Designing a minibinder against a Nocardia tautomerase-like protein

The target is the tautomerase cis-CaaD-like domain-containing protein from Nocardia.

Target sequence, possibly a single domain of the protein: MPLWHIYHPADTYSDQDKQDFARDITALYTKFGLPDFYVVVLFREIDESSIYVAGRPARDTVRIVVEHLARHLDDPDMRRRSTQALNAIMEPYTGGRGLHWEFHTYESPRDLWMIAGQFPPDAGSEAEQAWARAGKPLPLSP

Starting binder sequence: NRLSLENRRIIGTFPISDLEERGLISPELAEELRSALEDDEQAERFAAAYDEAATIEEAIERFLA

A model of the two together, with the target as the first chain:
Amino acid sequence: MPLWHIYHPADTYSDQDKQDFARDITALYTKFGLPDFYVVVLFREIDESSIYVAGRPARDTVRIVVEHLARHLDDPDMRRRSTQALNAIMEPYTGGRGLHWEFHTYESPRDLWMIAGQFPPDAGSEAEQAWARAGKPLPLSP
Amino acid sequence: NRLSLENRRIIGTFPISDLEERGLISPELAEELRSALEDDEQAERFAAAYDEAATIEEAIERFLA
């Protein structure tokens, strides 16, 4: 389910940058055993006349929105560590290039998520591991 | 496109703490791993294990081997 919206001006990221950035994002989740096709990254080019920060036109600005499934643990320290890991993935493509940037994450309930017409298998289940090995959704028994 | 050692240290710290919180590794092992990540040579070794492993659990196994 990880869904990334990367809003950026024209000429910010080359095709190679997008490939590298999307690969780095995907690896973060597959280390937790998630199927790689759960991860969707959308590069959204925004005309520079349409980006405002502090009420002023803003060039060289990247805004990222990340959606995750709701976590079962409600620990502020763990939430901050997760956010720092996301920051570390983004930084080489944003602040490390001298861009102004900001991101935030929000969460969605798991029971509001379907992929390829199916509710996905339970996290960490044998069925989810089979999906990860196949690299695609597989038919599930109800 | 290779992440810096500092960024890889940060990325590794979250999964270690997550495994500890979920009871999948002992608090003693989690602290040992986090402390190892503060040493540059050990952080380099962990980063190599992390890059080669399919999951964080495998990365830890490779690092401790």

All structures and binding outcomes here are computed, not measured.

Problem: What does Asp18→Ser do in the binder's first helix?

Solution: Predicted binding is essentially unchanged, and the starting design remains the running best. Asp18 forms a salt bridge with target Arg71, whereas serine rests against target Phe32. The bridge therefore seems dispensable.

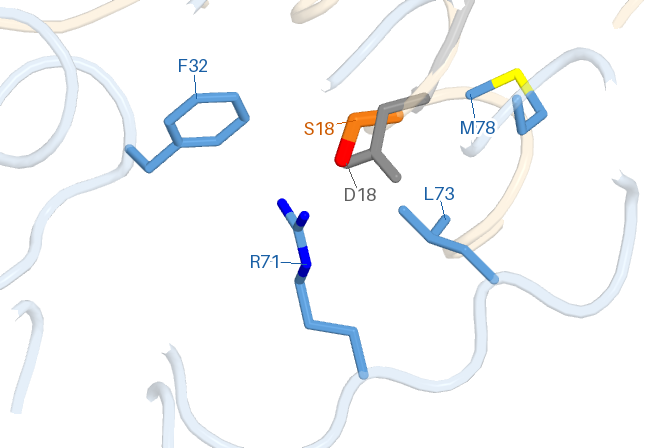
Asp18→Ser is shown with the old side chain in gray, the new one in orange, and target Phe32, Arg71, Leu73 and Met78 in blue. Throughout, dashed lines are the polar contacts of just the one model drawn; the text goes by what most predictions agree on, which may be fewer bonds.

Problem: How does Tyr50→Leu fare in the binder's third helix?

Solution: Predicted binding is reduced, so the edit is dropped. Tyr50 lies against target Lys31 and shares a backbone hydrogen bond with it. With the smaller, nonaromatic leucine, the binder cannot be placed reliably.

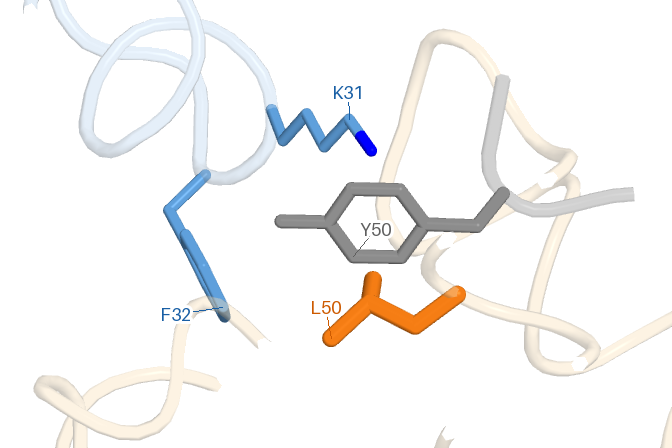
Tyr50→Leu is shown beside target Lys31 and Phe32.

Problem: What about Tyr50→Lys at the same binder position?

Solution: This is predicted to be damaging, and tyrosine stays. No dependable binding arrangement emerges. Losing the ring may be the shared cause, and a positive charge near target Lys31 could add repulsion.

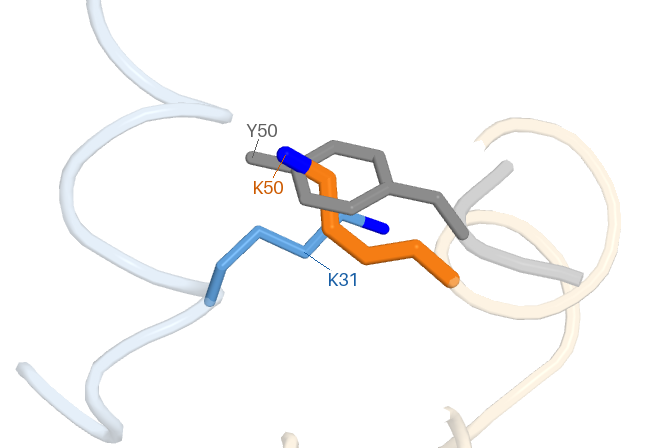
Tyr50→Lys is overlaid on the earlier design's pose beside target Lys31.

Problem: What follows from Leu3→Phe in the binder's opening loop?

Solution: Predicted binding is greatly improved, and this candidate becomes the running best. Leucine touches target Pro92, while phenylalanine also reaches target Asp24 and Ile89, suggesting that the larger ring covers this patch better. Elsewhere, binder Arg2 now meets target Asp24 and Tyr93, and binder Phe14 meets target Leu73.

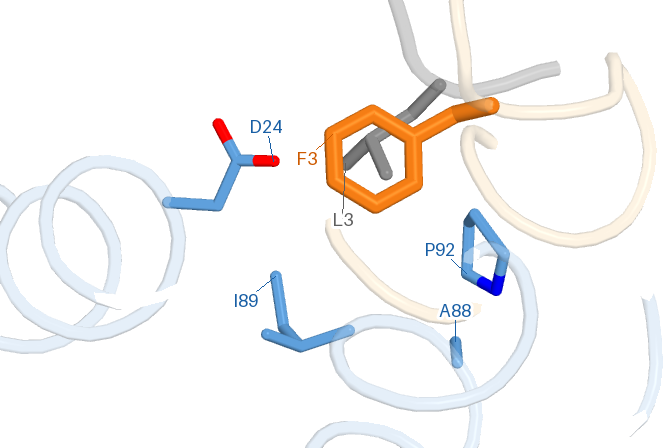
Leu3→Phe is shown among target Asp24, Ala88, Ile89 and Pro92.

Problem: How does Tyr50→Trp fare in the binder's third helix?

Solution: It is predicted to be advantageous and is carried forward. Tryptophan keeps the packing and backbone hydrogen bond with target Lys31 and extends to target Leu28. A broad aromatic face probably suits the lysine's hydrocarbon stem. Meanwhile, binder Arg2 loses its packing against target Asp24, and binder Arg34 comes near the similarly charged target Arg81.

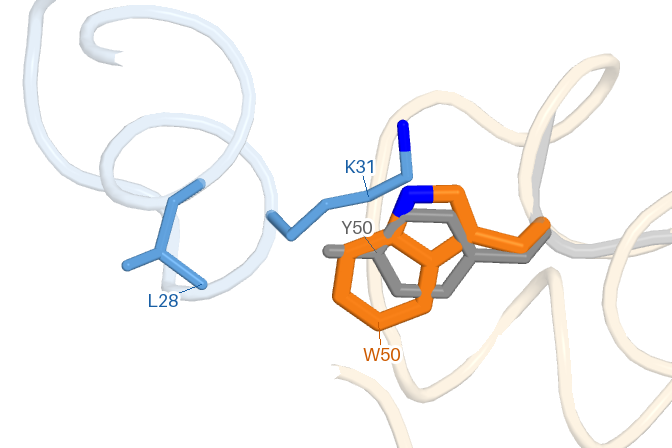
Tyr50→Trp is shown with target Leu28 and Lys31.

Problem: What does Phe14→Arg/Ala54→Val do, in the binder's first helix and last loop?

Solution: Predicted binding is sharply reduced, and neither edit is kept. Phe14 sits among target Phe32, Leu73, Met78, Arg81, Ser82 and Ala85, while Ala54 only grazes target Thr30 and Lys31. The candidate has no trustworthy placement. A positive charge in a largely nonpolar site beside target Arg81 is a plausible cause, but the edits are not separated.

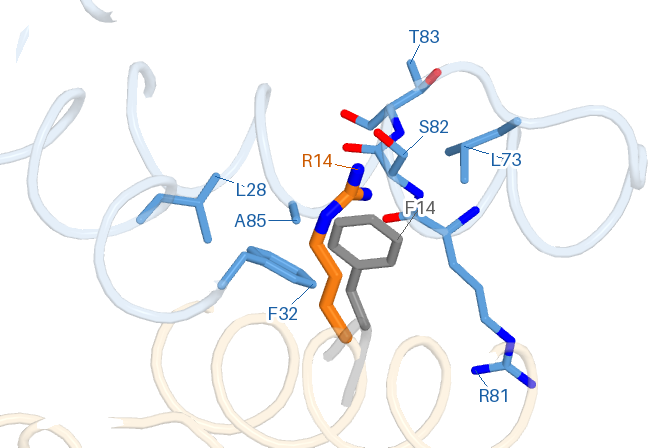
Phe14→Arg is overlaid on the earlier design's pose near target Phe32, Leu73, Arg81 and Ala85.

Problem: What comes of Pro15→Ala/Ile56→Val, in the binder's first and fourth helices?

Solution: Predicted binding is improved, and both edits join the running best. Alanine touches target Phe32 as proline does. Valine retains the hydrogen bond between its backbone and that of target Lys31, and adds packing against target Lys31 and Phe32. A steadier helix without proline, a closer fit by valine, or both could be responsible. Binder Ile11 and Glu21 pick up target Ala85 and Met78, respectively, while binder Phe14 and Trp50 lose target Leu73 and Leu28.

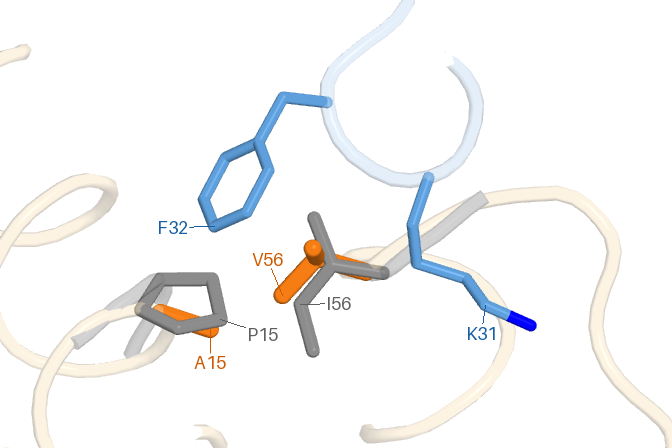
Pro15→Ala/Ile56→Val is shown with target Lys31 and Phe32.

Problem: What is the effect of Arg34→Pro in the binder's second helix?

Solution: It is predicted to be severely damaging and is discarded. Arg34 lies near target Arg81, whereas proline makes no lasting target contact. The contacts do not explain the loss: like charges separate, binder Ser17 gains a hydrogen bond to target Arg81, and binder Trp50 reaches target Phe32. Proline, which lacks a backbone amide hydrogen, may disrupt the helix.

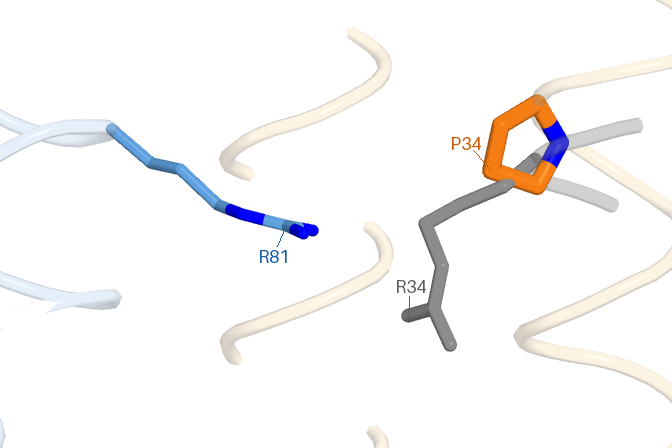
Arg34→Pro is shown with target Arg81.

Problem: How does Phe3→Met fare in the binder's opening loop?

Solution: The edit is predicted to be tolerated, but phenylalanine stays. Methionine keeps contact with target Ile89 and gives up target Asp24 and Pro92. Since leucine here misses Ile89, reaching that nonpolar target residue may be what matters.

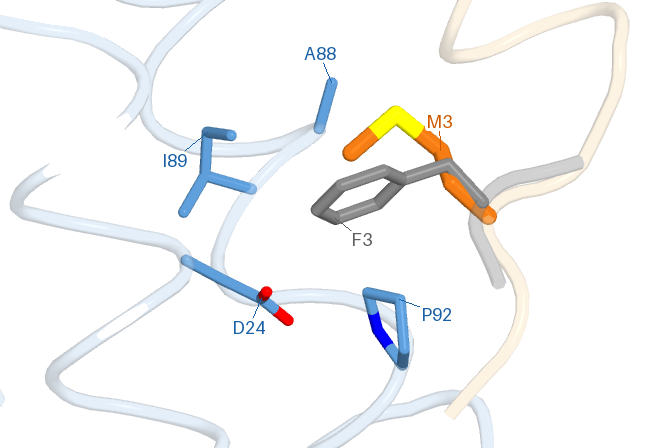
Phe3→Met is shown among target Asp24, Ala88, Ile89 and Pro92.

Problem: What does Asp18→Met/Glu21→His do in the binder's first helix?

Solution: Predicted binding is improved, making this the running best. Asp18 by now touches only target Phe32, and methionine adds target Leu73 and Met78. Histidine keeps glutamate's contact with target Met78 and adds target Asp75, while binder Ile11 loses target Ala85. Covering a greasy patch and removing a negative charge near an aspartate could both help, though neither edit is tested alone.

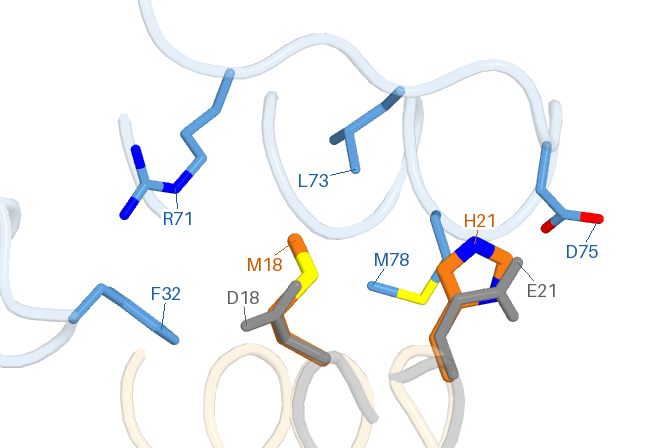
Asp18→Met/Glu21→His is shown with target Phe32, Arg71, Leu73, Asp75 and Met78.

Problem: What happens with Phe14→Gln, midway along that binder helix?

Solution: Predicted binding is reduced, so Phe14 remains. Glutamine still meets target Arg81, Ser82 and Ala85 but loses target Phe32 and Met78. A polar amide apparently cannot replace the ring against these hydrophobic side chains.

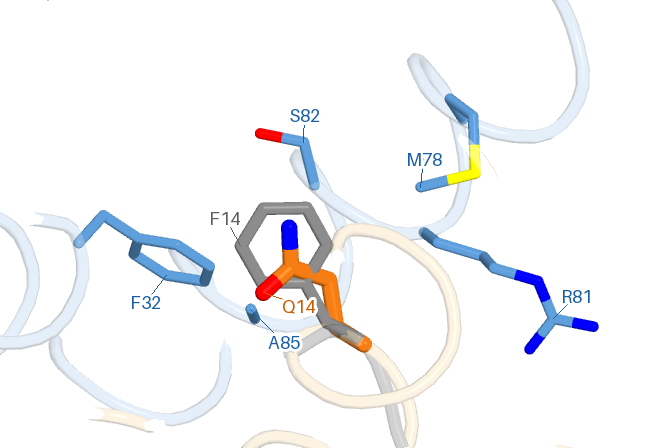
Phe14→Gln is shown among target Phe32, Met78, Arg81, Ser82 and Ala85.

Problem: What follows from Thr13→Val in the same binder helix?

Solution: Predicted binding is about unchanged, and the edit is not adopted. Both side chains only brush target Arg81, so exchanging a hydroxyl for a methyl group probably matters little at this edge.

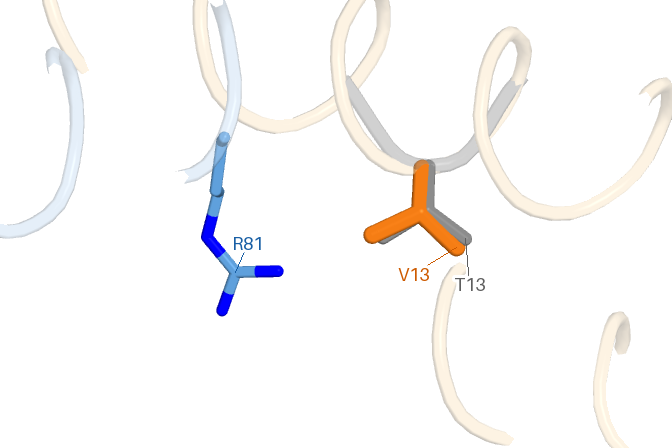
Thr13→Val is shown beside target Arg81.

Problem: How does Arg34→Tyr/Val56→Met fare, in the binder's second and fourth helices?

Solution: The pair is predicted to be damaging and is set aside. Tyrosine replaces the like-charge encounter with target Arg81 by a hydrogen bond. Methionine keeps the backbone bond to target Lys31 and the contact with target Phe32, but no longer packs against the lysine. That loss may outweigh the new bond, although either edit could be at fault.

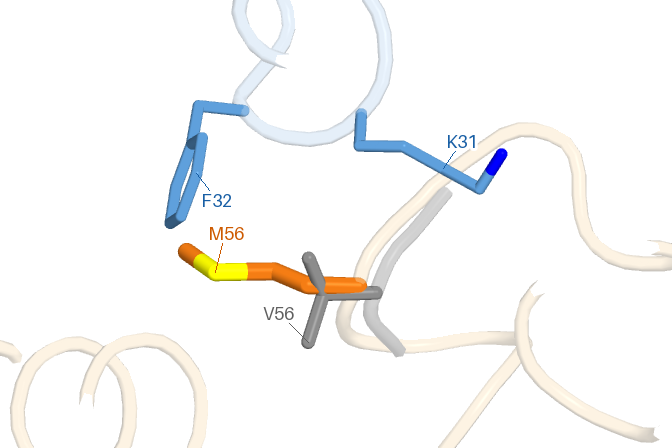
Val56→Met is shown with target Lys31 and Phe32.

Problem: What comes of Phe3→Leu/Asn7→Ser, in the binder's opening loop and first helix?

Solution: Predicted binding is reduced, and the running best stands. Leucine retains target Pro92 but loses target Asp24 and Ile89. Serine gives up asparagine's hydrogen bond to target Glu91 and scarcely reaches target Ala88, with which binder Ile10 also loses contact. This candidate alone cannot apportion the cost.

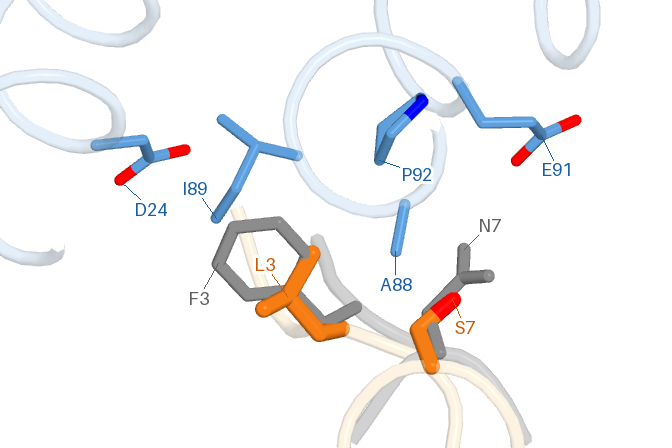
Phe3→Leu/Asn7→Ser is shown with target Asp24, Ala88, Ile89, Glu91 and Pro92.

Problem: What does Trp50→Ser/Ala54→Pro do, in the binder's third helix and the following loop?

Solution: Together they are predicted to be damaging, and neither is kept. Serine preserves the backbone hydrogen bond with target Lys31 but loses the packing. Proline, like alanine, merely skims target Thr30 and Lys31. Loss of the ring fits the earlier results at binder position 50, though proline may contribute.

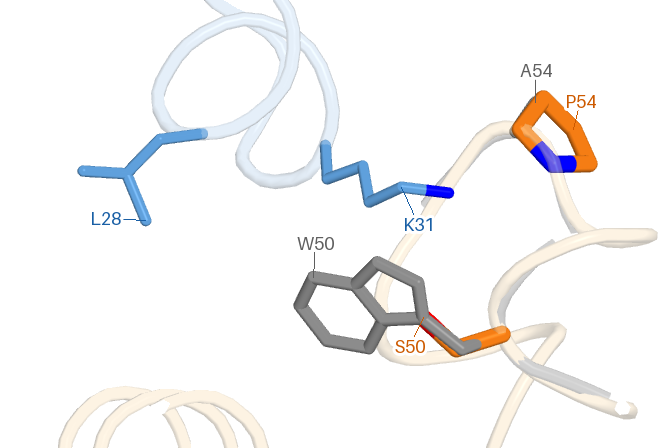
Trp50→Ser/Ala54→Pro is shown with target Leu28 and Lys31.

Problem: What is the effect of the binder edit Asn7→Ser alone?

Solution: It is predicted to be tolerated, though Asn7 stays. The hydrogen bond to target Glu91 again disappears, and binder positions 7 and 10 lose their packing against target Ala88, while binder Arg2 gains target Pro92. This points to Phe3→Leu as the likely main cost in the earlier pair.

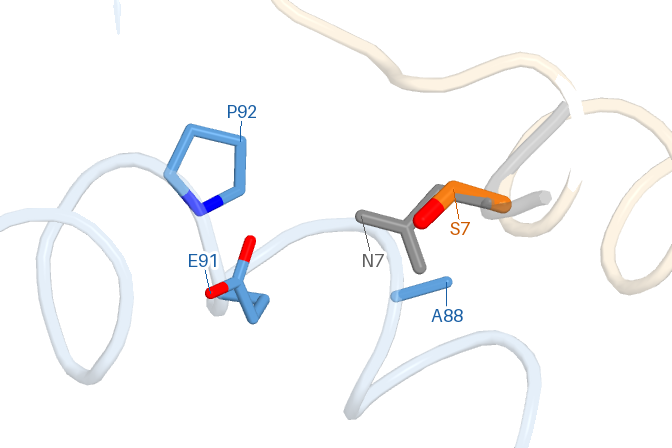
Asn7→Ser is shown with target Ala88, Glu91 and Pro92.

Problem: How does Arg2→Met fare in the binder's opening loop?

Solution: Predicted binding is roughly unchanged, and Arg2 is retained. Arginine forms a salt bridge with target Asp24 and both hydrogen-bonds to and rests on target Tyr93. Methionine has no persistent target contact, so those interactions appear to add little, perhaps because water competes for them.

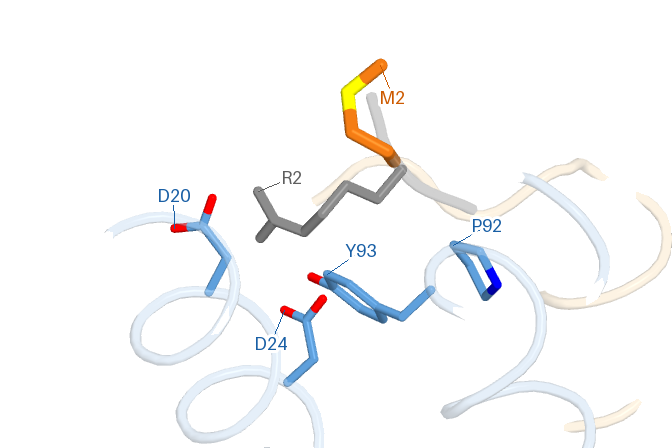
Arg2→Met is shown with target Asp20, Asp24, Pro92 and Tyr93.

The best design overall carries Leu3→Phe/Pro15→Ala/Asp18→Met/Glu21→His/Tyr50→Trp/Ile56→Val. Its predicted binding is greatly improved over the start, and its interface is modelled with confidence.

Final binder sequence: NRFSLENRRIIGTFAISMLEHRGLISPELAEELRSALEDDEQAERFAAAWDEAATVEEAIERFLA

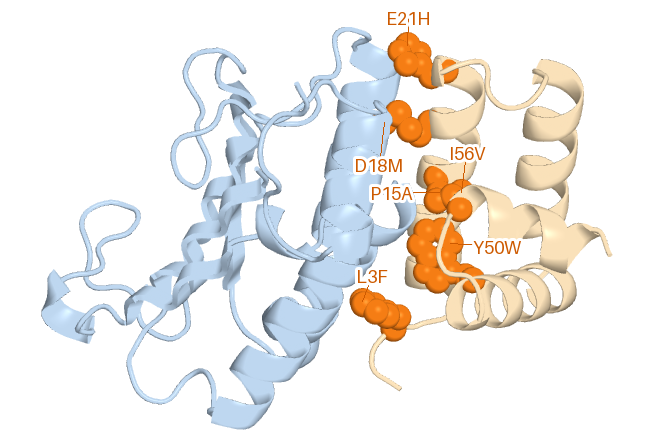
The final complex is shown with the target in pale blue, the binder in pale orange, and side chains that differ from the start as orange spheres.

Against this target, the predictions favor hydrophobic packing at binder positions 3, 14 and 50. Position 3 does best with a side chain that reaches target Ile89, such as phenylalanine or methionine. Position 14 favors phenylalanine against target Phe32 and Met78, and position 50 favors an aromatic ring, preferably tryptophan, against target Lys31. Binder positions 50, 53 and 56 also hold that lysine through backbone hydrogen bonds. The binder pairs Ala15 with Val56, and Met18 with His21, are favored as tested together and extend the packing around target Lys31, Phe32, Leu73 and Met78.

The predictions disfavor leucine at binder position 3, polar or charged residues at 14, nonaromatic residues at 50, and proline at 34. Individual salt bridges and hydrogen bonds from binder positions 2, 7 and 18 can be given up at little predicted cost.